The target is a liver-type fatty acid-binding protein from the bony vertebrates (Euteleosteomorpha), a small protein that carries fatty acids inside cells. The structures and the outcomes of every step below are computed, not measured, so whether any of these designs really binds is unknown.

The target sequence is: MSFSGKYQLESQENFEPFMKAIGLPDELIQKGKDVKSVSEIEENGDNFKVTVTTGTKVLVNSFTIGQEAELETITGEKVKAVVRREGNTLKVSLKGIESVTQLEGDTIVNTMTLGDIVYKRTSKRV

The binder is an antibody Fv, a VH domain paired with a VL domain, and each chain is numbered sequentially from its first residue.

The starting sequence is: VH: QVQLVQSGAEVKKPGSSVKVSCKASGDISYGRIFSWVRQAPGQGLEWMGGIFPVLNKTNYAPKFQDTVTITADKSTNTVYMEMRSLRSEDTAVYYCASRPFLYRPGYNSGPWGQGTLVTVSS VL: QSALTQPASVSGSPGQSITISCTGTSSEDELETDFSWYQQHPGKAPKLMIFDDSKRPSGVSNRFSGSKSGNTASLTISGLQVEDEADYYCSSFNYTSFKMVFGGGTKLTVL

Co-folded model of the target and the binder:
């Protein structure tokens, strides 16, 4: 079972409350709220390269499961983290944000949790 | 830019309470953390506690947990610190300070209020 | 009591570089912690000089630089000037607990 593929964001829930809690100013929140992103995932063994295109911004992250990596968030912050894998699920803690990514068939669901705020992204393989 | 303006100096008797205010120029319901830090004469900076208003989460240093209450009023963009059962060793300058949680642009990363002198004496 | 250890004092001559260390207790929370540095002149509120371990706020001279290795943060001031004479505090912030800690402070004397 492989995460590899190109995925298009179909829906997201709680974008604005989550980014507000992160500290993103309102004008940046309004610019980003309706932009549909495309994610390209390259999986080779334990090695991942994830490219997320949101409008004109391209975010590239590479990591190896179980090894510390420096990851750049969609708001531009660089965070050191260790991505763990449990079957079809990737888990990582990003400076107090718990990120869970689950692959189900052609669908990826990413959930980012900060306190009681749950930001959910649903993307489908294209 | 975010600015923090604190209430004026106070003179208190031992055993009484004080409530210091910290008014922010911006919306405190955005992801900013507010801390209260005190400095007694000739001493260093001591973190008392803080509040993350968007999450309704408050934390205290153990030393202050039983005597300090930190609150936020989102309608007035004001954070408060109340300290009860004052003693003479509580004489200090009390600062509020703020930071964004994760997104930290340089111009808005760490403003401090001007400080509030609280003097506790008979 | 501070969980962050700084030297009580350091000194340097104008034009020299100095480094102030700040060491936390051993912790598995290293990835969830960032360090900041504050400058305080007598009678004034502290001023943020370094955040996120190594970043400078707008308006802070590039003579001030920060770094982190393990649980030790360092503030380096190059090209010392007389106005750099002040107290310097490190602090740490933990993203999981939302708690902040200050070091005991370091008095910098410019001779």
């Amino acid at each position: 079972m492989s995460f590899s593929g190109k995925y298009q964001l179909e829906s997201q829930e709680n974008f604005e409350p989550f980014m507000k809690a992160i500290g993103l100013p309102d004008e940046l929140i309004q610019k980003g709220k309706d932009v549909k992103s495309v994610s390209e995932i390259e999986e080779n063994g334990d090695n991942f390269k994830v490219t997320v295109t949101t409008g004109t911004k391209v975010l590239v992250n590479s990591f190896t499961i179980g090894q510390e990596a420096e990851l750049e968030t969609i708001t531009g912050e660089k965070v050191k983290a260790v991505v763990r894998r449990e079957g079809n699920t990737l888990k990582v803690s990003l400076k107090g944000i718990e990120s869970v990514t689950q692959l189900e068939g052609d669908t990826i669901v990413n959930t980012m949790t900060l306190g009681d705020i749950v930001y959910k992204r649903t993307s489908k393989r294209v | 830019q975010v600015q923090l303006v604190q209430s004026g100096a106070e003179v208190k008797k031992p055993g009484s309470s004080v409530k210091v205010s910290c008014k922010a120029s911006g919306d405190i319901s955005y992801g900013r953390i507010f801390s209260w830090v005190r400095q007694a004469p000739g001493q260093g900076l001591e973190w008392m506690g803080g509040i993350f208003p968007v999450l309704n989460k408050t934390n205290y240093a153990p030393k202050f947990q039983d005597t300090v209450t930190i609150t936020a009023d989102k309608s007035t963009n004001t954070v408060y610190m109340e300290m009860r059962s004052l003693r003479s060793e509580d004489t200090a300058v009390y600062y509020c300070a703020s930071r964004p949680f994760l997104y930290r642009p340089g111009y808005n990363s760490g403003p401090w209020g001007q400080g509030t002198l609280v003097t506790v004496s008979s | 009591q501070s969980a962050l250890t700084q030297p009580a004092s350091v000194s340097g001559s104008p034009g020299q570089s100095i480094t102030i260390s700040c060491t936390g207790t051993s912790s598995e929370d290293e990835l969830e912690t960032d360090f900041s540095w504050y400058q305080q002149h007598p009678g004034k509120a502290p001023k943020l000089m370094i955040f996120d371990d190594s970043k400078r706020p707008s308006g802070v001279s590039n003579r001030f630089s920060g770094s982190k290795s393990g649980n030790t943060a360092s503030l380096t001031i190059s090209g010392l000037q007389v106005e750099d004479e002040a107290d310097y505090y490190c602090s740490s912030f933990n993203y999981t607990s939302f708690k902040m800690v200050f070091g005991g402070g370091t008095k910098l004397t410019v001779l």

The site on the target combines a helix edge, neighboring strands and the loops between them. It offers greasy residues (Ile22, Ile97, Leu114, Ile117), several lysines (Lys20, Lys78, Lys80, Lys95) and an acidic Glu77. In the starting model, VH covers most of this surface: CDR-H1 sits by target Lys20, CDR-H2 by Ala21 and Leu114, and CDR-H3 between Ile22, Glu77, Lys95 and Leu114. VL adds contacts around Lys80, Lys95 and Gly96. Each step below is compared with the parent sequence, the best design so far.

The first step combines VH Gly31→Met + VL Tyr95→Phe, and it is far inferior by the score. In the parent sequence, Gly31 in CDR-H1 forms a backbone-to-backbone hydrogen bond with target Lys20. Met31 loses it and leans on target Ile22 and Gly23 instead. VL Phe95, in CDR-L3, still lies against target Lys95. The lost backbone bond is a plausible cause, though the pair is not separated. The parent sequence stays.

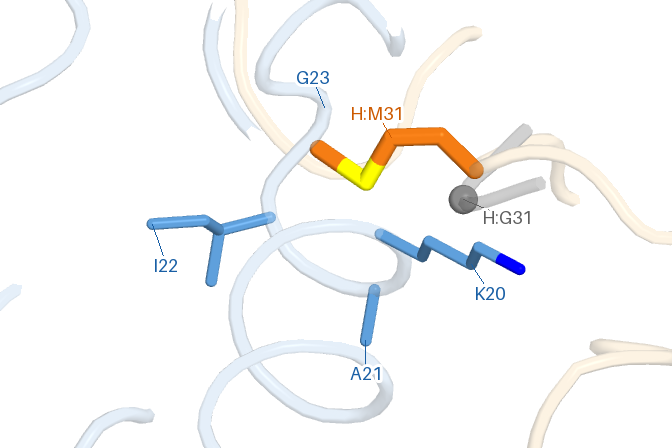
VH Gly31→Met near target Lys20, Ala21, Ile22 and Gly23, with the old side chain in gray, the new one in orange and the target's residues in blue. Dashes in these pictures mark polar contacts in a single prediction; the description keeps to bonds found in a majority of the models.

The next step carries VH Tyr30→Leu + VH Phe101→Ala + VH Leu102→Phe + VL Asp34→Leu. The set is predicted to be severely damaging. Leu30 gives up the hydrogen bond Tyr30 makes to target Asp26. Phe101, in CDR-H3, covers target Leu114, whereas Ala101 only grazes Lys95. Phe102 reaches Ile97 and Leu114 but leaves Glu77, and VL Leu34 merely brushes Lys95. Losing hydrophobic bulk at position 101 may contribute, but no single substitution can be blamed. The parent sequence is kept.

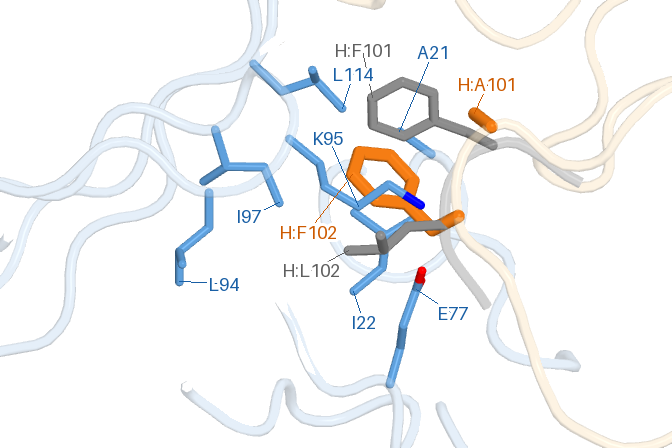
VH Leu102→Phe and VH Phe101→Ala near target Ala21, Ile22, Glu77, Leu94, Lys95, Ile97 and Leu114.

Now come VH Tyr30→Thr + VH Arg32→Leu + VH Tyr103→Arg + VL Glu30→Pro, which together are predicted to be tolerated, with binding about unchanged. Thr30 keeps its contact with target Lys20 but loses Asp26. Arg103, in CDR-H3, makes backbone hydrogen bonds to Thr75 and Glu77, where Tyr103 has only slight contact. Positions VH 32 and VL 30 have no steady contact before or after. Small gains elsewhere, such as VL Tyr95 bonding to Lys95, may offset the loss at Asp26. The parent sequence does not change.

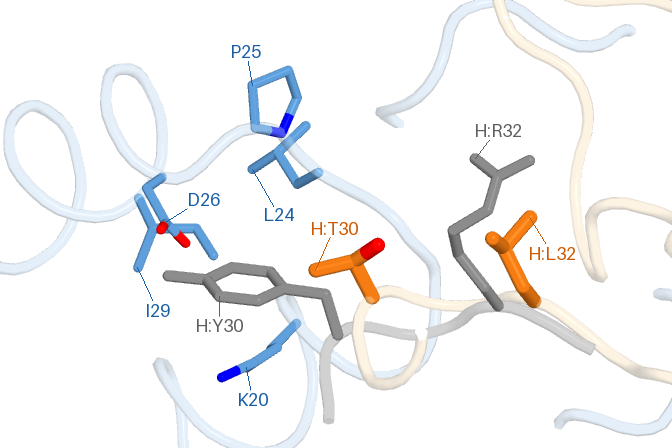
VH Tyr30→Thr and VH Arg32→Leu near target Lys20, Leu24, Pro25, Asp26 and Ile29.

With VH Tyr30→Glu + VH Gly31→Asp + VH Tyr103→Leu + VL Leu31→Gly, the calculation disfavors the result. Glu30 finds no steady partner, despite the nearby target Lys20. Asp31 loses the backbone bond to Lys20 and rests on Gly23. VL Gly31 abandons Lys80, which Leu31 had covered, and Leu103 keeps only a faint touch on Glu77. The loss probably reflects several missing contacts at once, so the parent sequence remains.

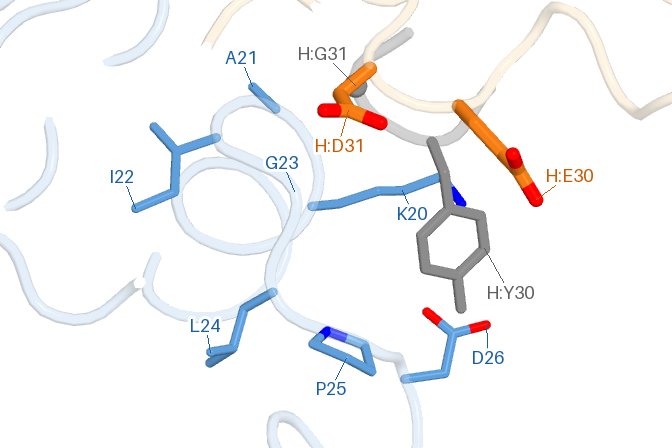
VH Tyr30→Glu and VH Gly31→Asp near target Lys20, Ala21, Ile22, Gly23, Leu24, Pro25 and Asp26.

VH Phe52→Pro + VH Tyr103→His is the next pair, and it is predicted to impair binding. Pro52, in CDR-H2, loses the light touch Phe52 had on target Ala21. His103 actually gains contact with Glu77, including a backbone hydrogen bond. The contacts do not explain the loss. The parent sequence holds.

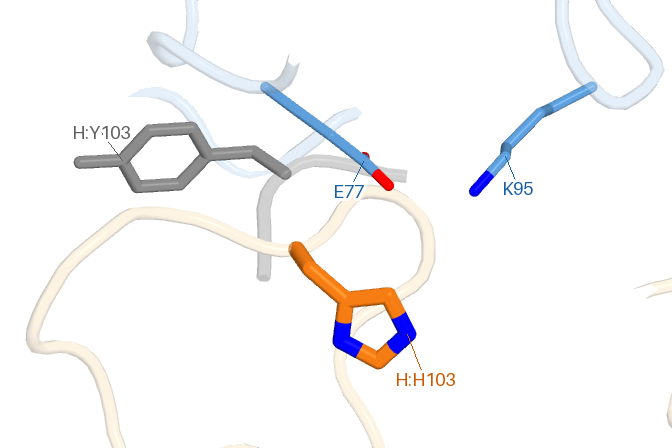
VH Tyr103→His near target Glu77 and Lys95, with the old binder laid onto the new pose.

In VH Ser29→Asp + VH Phe52→Tyr, both substitutions add polar groups, and by the score the result is level with the parent sequence. Asp29 forms a salt bridge with target Lys20, where Ser29 had a hydrogen bond. The Tyr52 side chain bonds to the backbone of Ala21. Both look like gains, yet no predicted improvement follows, and the contacts do not say why. Neither substitution is carried forward.

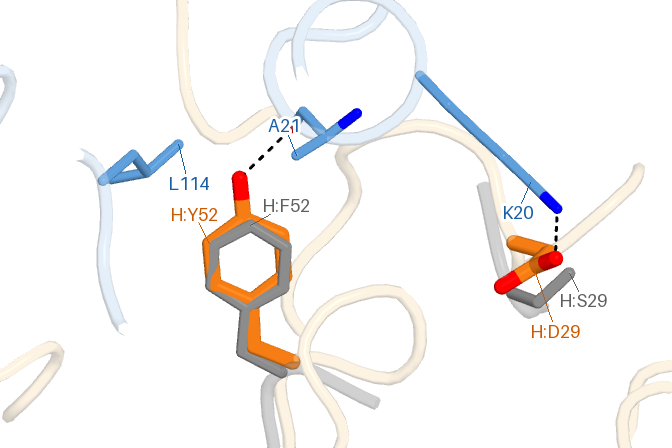
VH Ser29→Asp and VH Phe52→Tyr near target Lys20, Ala21 and Leu114.

VH Tyr30→Thr + VH Phe101→Leu is superior by the score and becomes the new parent sequence. Thr30 stays against target Lys20 without Tyr30's hydrogen bond to Asp26, and Leu101 still covers Leu114. Elsewhere, VH Asp27 now forms a salt bridge with Lys20, VH Leu55 reaches Gly115, and VH Leu102 reaches Thr75. The smaller side chains may let neighboring residues settle closer, but the two substitutions are not tested apart.

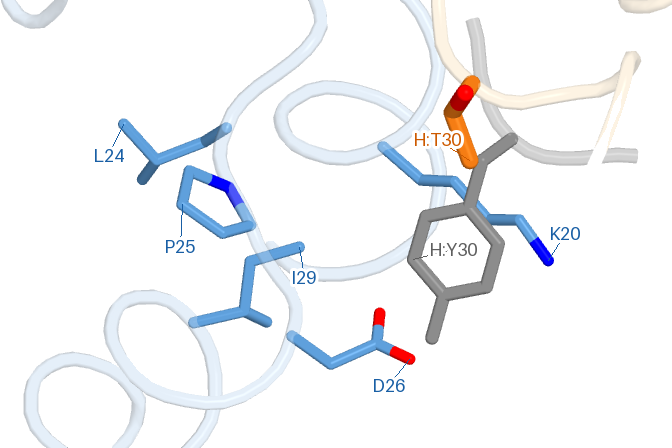
VH Tyr30→Thr near target Lys20, Leu24, Pro25, Asp26 and Ile29.

On that new background, VH Asp27→Arg + VH Ser29→Arg + VH Leu101→Asn + VH Arg104→Met is strongly disfavored by the calculation. Arg27 trades the salt bridge with target Lys20 for a faint touch on Glu27. The Arg29 side chain bonds to the backbone of Gly23 and lies on Pro25. Asn101 leaves Leu114 for Ile22 and the backbone of Lys95, while Met104 keeps Arg104's contacts with Pro25 and Thr75. Placing positive charge near Lys20 is a plausible cause, as is a polar residue where Leu101 met Leu114. The parent sequence is retained.

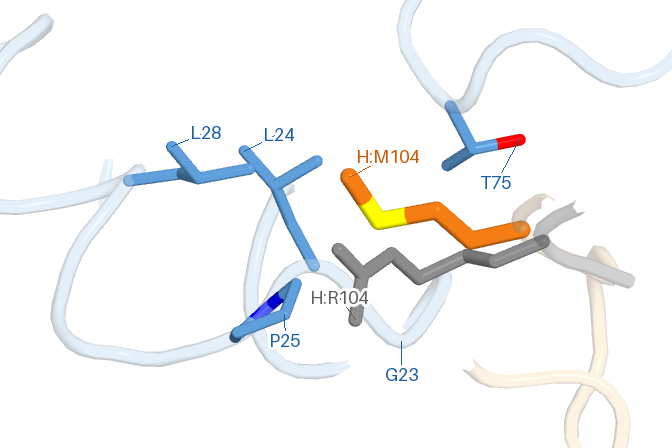
VH Arg104→Met near target Gly23, Leu24, Pro25, Leu28 and Thr75.

The next step joins VH Val54→Ile + VH Tyr103→Arg + VL Asp29→Asn + VL Asp34→Glu. It is predicted to improve binding, and all four substitutions enter the parent sequence. Ile54, in CDR-H2, touches target Lys20 as well as Ala21. Arg103 keeps the backbone bonds to Thr75 and Glu77 and adds a salt bridge with Glu77, although it also sits near the like-charged Lys95. VL Glu34 loses Asp34's salt bridge with Lys95, and VL position 29 has no steady contact either way. The new charge pairing with Glu77 may help, but the set is not dissected.

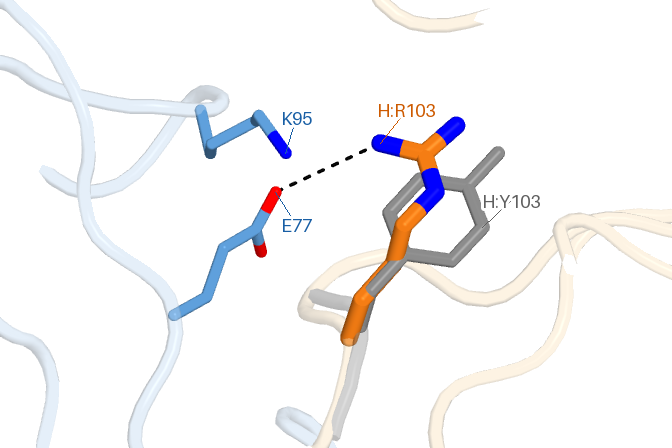
VH Tyr103→Arg near target Glu77 and Lys95.

VH Leu102→Gly + VH Arg103→Leu follows, and it is far inferior by the score. Leu102 spans target Ile22, Thr73, Thr75, Lys95 and Ile97; Gly102 offers only a backbone hydrogen bond to Lys95. Leu103 moves onto Ile22, Lys95 and Ile97 but gives up the salt bridge with Glu77. Loss of the hydrophobic side chain at 102 is a likely contributor. The parent sequence stands.

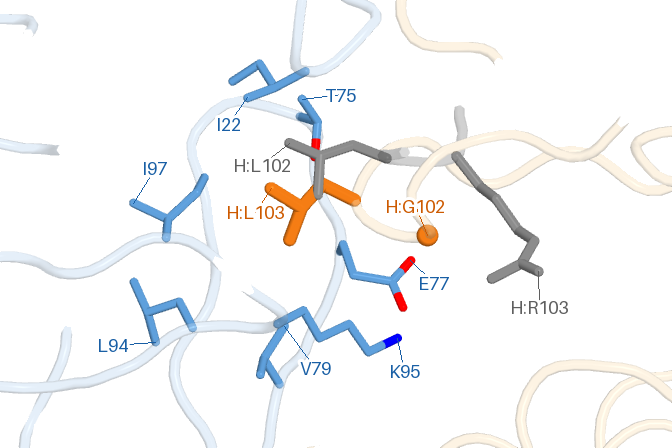
VH Arg103→Leu and VH Leu102→Gly near target Ile22, Thr75, Glu77, Val79, Leu94, Lys95 and Ile97, with the old binder laid onto the new pose.

VH Thr30→Tyr + VH Ile54→Val + VH Leu101→Phe + VH Arg103→Tyr returns four positions to their starting residues, and it is predicted to impair binding. Tyr30 regains target Asp26, but the salt bridge from VH Asp27 to Lys20 disappears. Val54 loses Lys20, Phe101 swaps Ile22 for Ile97, and Tyr103 lacks the charge to pair with Glu77. This supports the four parent residues as a group, without ranking them. The parent sequence is unchanged.

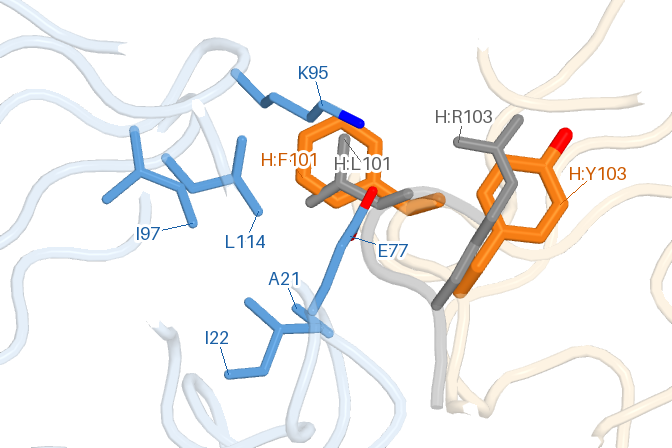
VH Leu101→Phe and VH Arg103→Tyr near target Ala21, Ile22, Glu77, Lys95, Ile97 and Leu114.

A smaller change, VH Thr30→Ser + VH Arg103→Tyr, is predicted to be tolerated, with no clear difference. Ser30 only skims target Lys20, Gly23 and Leu24. Tyr103 keeps its backbone bonds to Thr75 and Glu77 but not the salt bridge. Meanwhile VL Glu34 and VL Asp52 both form salt bridges with Lys95, which may compensate. The parent sequence is kept.

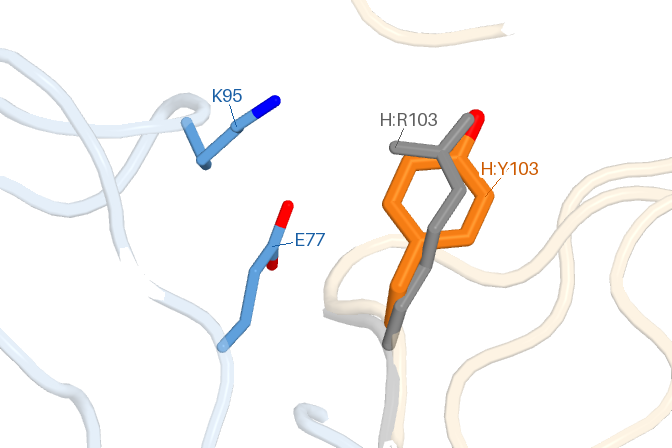
VH Arg103→Tyr near target Glu77 and Lys95.

Next, VH Gly31→Tyr + VH Arg103→His + VH Pro105→Gln + VL Glu34→Asp proves far inferior by the score. Tyr31 loses the backbone bond to target Lys20 and lies on Gly23. His103 keeps a backbone bond to Glu77 but no salt bridge, and Gln105 loses Pro105's contact with Gly76. VL Asp34 does form a salt bridge with Lys95, which evidently does not rescue the set. A side chain at position 31 again accompanies the loss of its backbone bond, a probable part of the cost. The parent sequence remains.

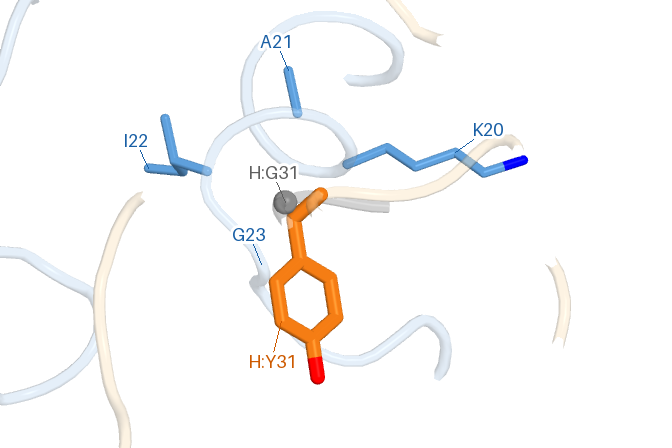
VH Gly31→Tyr near target Lys20, Ala21, Ile22 and Gly23.

VH Leu55→Phe + VH Leu101→Tyr + VH Arg104→Ser + VH Pro105→Leu is disfavored by the calculation. Phe55 spreads over more of the target, from Ala21 to Ile117. Tyr101 keeps Ile22 and Leu114 and adds a bond to the backbone of Lys95. Ser104 exchanges Pro25 for a hydrogen bond to Glu77, and Leu105 shifts from Gly76 to Gly23, Leu24 and Thr75. VH Leu102, however, loses Thr73 and Thr75, which may offset these gains. The parent sequence is not replaced.

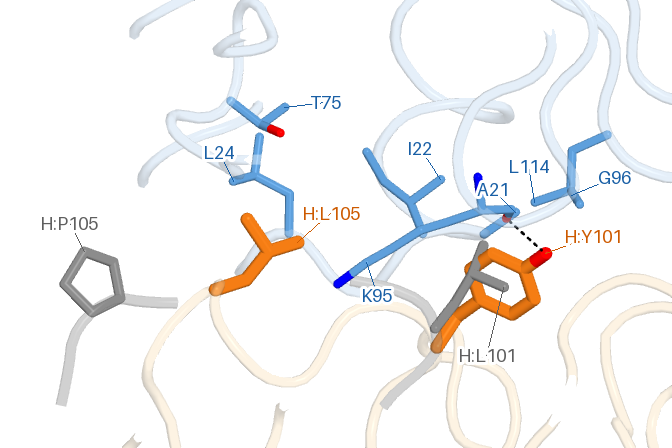
VH Leu101→Tyr and VH Pro105→Leu near target Ala21, Ile22, Leu24, Thr75, Lys95, Gly96 and Leu114.

The best design is therefore the parent sequence set by the step that brings in VH Ile54 and VH Arg103. It differs from the start by VH Tyr30→Thr, Val54→Ile, Phe101→Leu and Tyr103→Arg, and by VL Asp29→Asn and Asp34→Glu. It is predicted to bind far better than the starting design.

The final sequence is: VH: QVQLVQSGAEVKKPGSSVKVSCKASGDISTGRIFSWVRQAPGQGLEWMGGIFPILNKTNYAPKFQDTVTITADKSTNTVYMEMRSLRSEDTAVYYCASRPLLRRPGYNSGPWGQGTLVTVSS VL: QSALTQPASVSGSPGQSITISCTGTSSENELETEFSWYQQHPGKAPKLMIFDDSKRPSGVSNRFSGSKSGNTASLTISGLQVEDEADYYCSSFNYTSFKMVFGGGTKLTVL

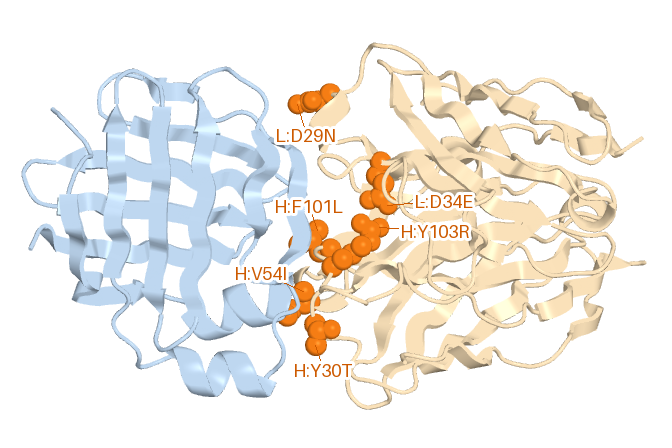
The whole final complex, with the target in pale blue, the binder in pale orange and the side chains that differ from the start as orange spheres.

What does this target want from a binder? The predictions favor a VH-led interface. At position 31 they favor glycine: Met, Asp and Tyr all lose the backbone bond to target Lys20, and every set containing them is inferior. Near that lysine, a small Thr or Ser at 30 is acceptable, and acidic Asp27 is a sensible partner, whereas arginines at 27 and 29 appear only in a strongly disfavored set.

In CDR-H3, leucine suits 101, against Ile22 and Leu114, and 102, against Ile22 and Ile97. Sets with Ala, Asn, Phe or Tyr replacing the parent residue at 101, or with Gly or Phe at 102, all fare worse. Position 103 can pair Arg with Glu77, but Tyr is tolerated in one combination, so the charge is helpful at most. Pro105 is best left alone, with the caution that its replacements always come in company. In CDR-H2, aliphatic Ile54 and Leu55 suit Ala21, Leu114 and Ile117.

On VL, Leu31 and Tyr95 are worth keeping for the surface around Ala81 and Lys95, though the evidence is indirect. An acidic residue at 34 can reach Lys95, but that salt bridge does not track with the outcome. More broadly, added contacts alone do not guarantee a better prediction; the safer course is to preserve the Gly31 backbone bond and the leucine-lined core before adding polar reach.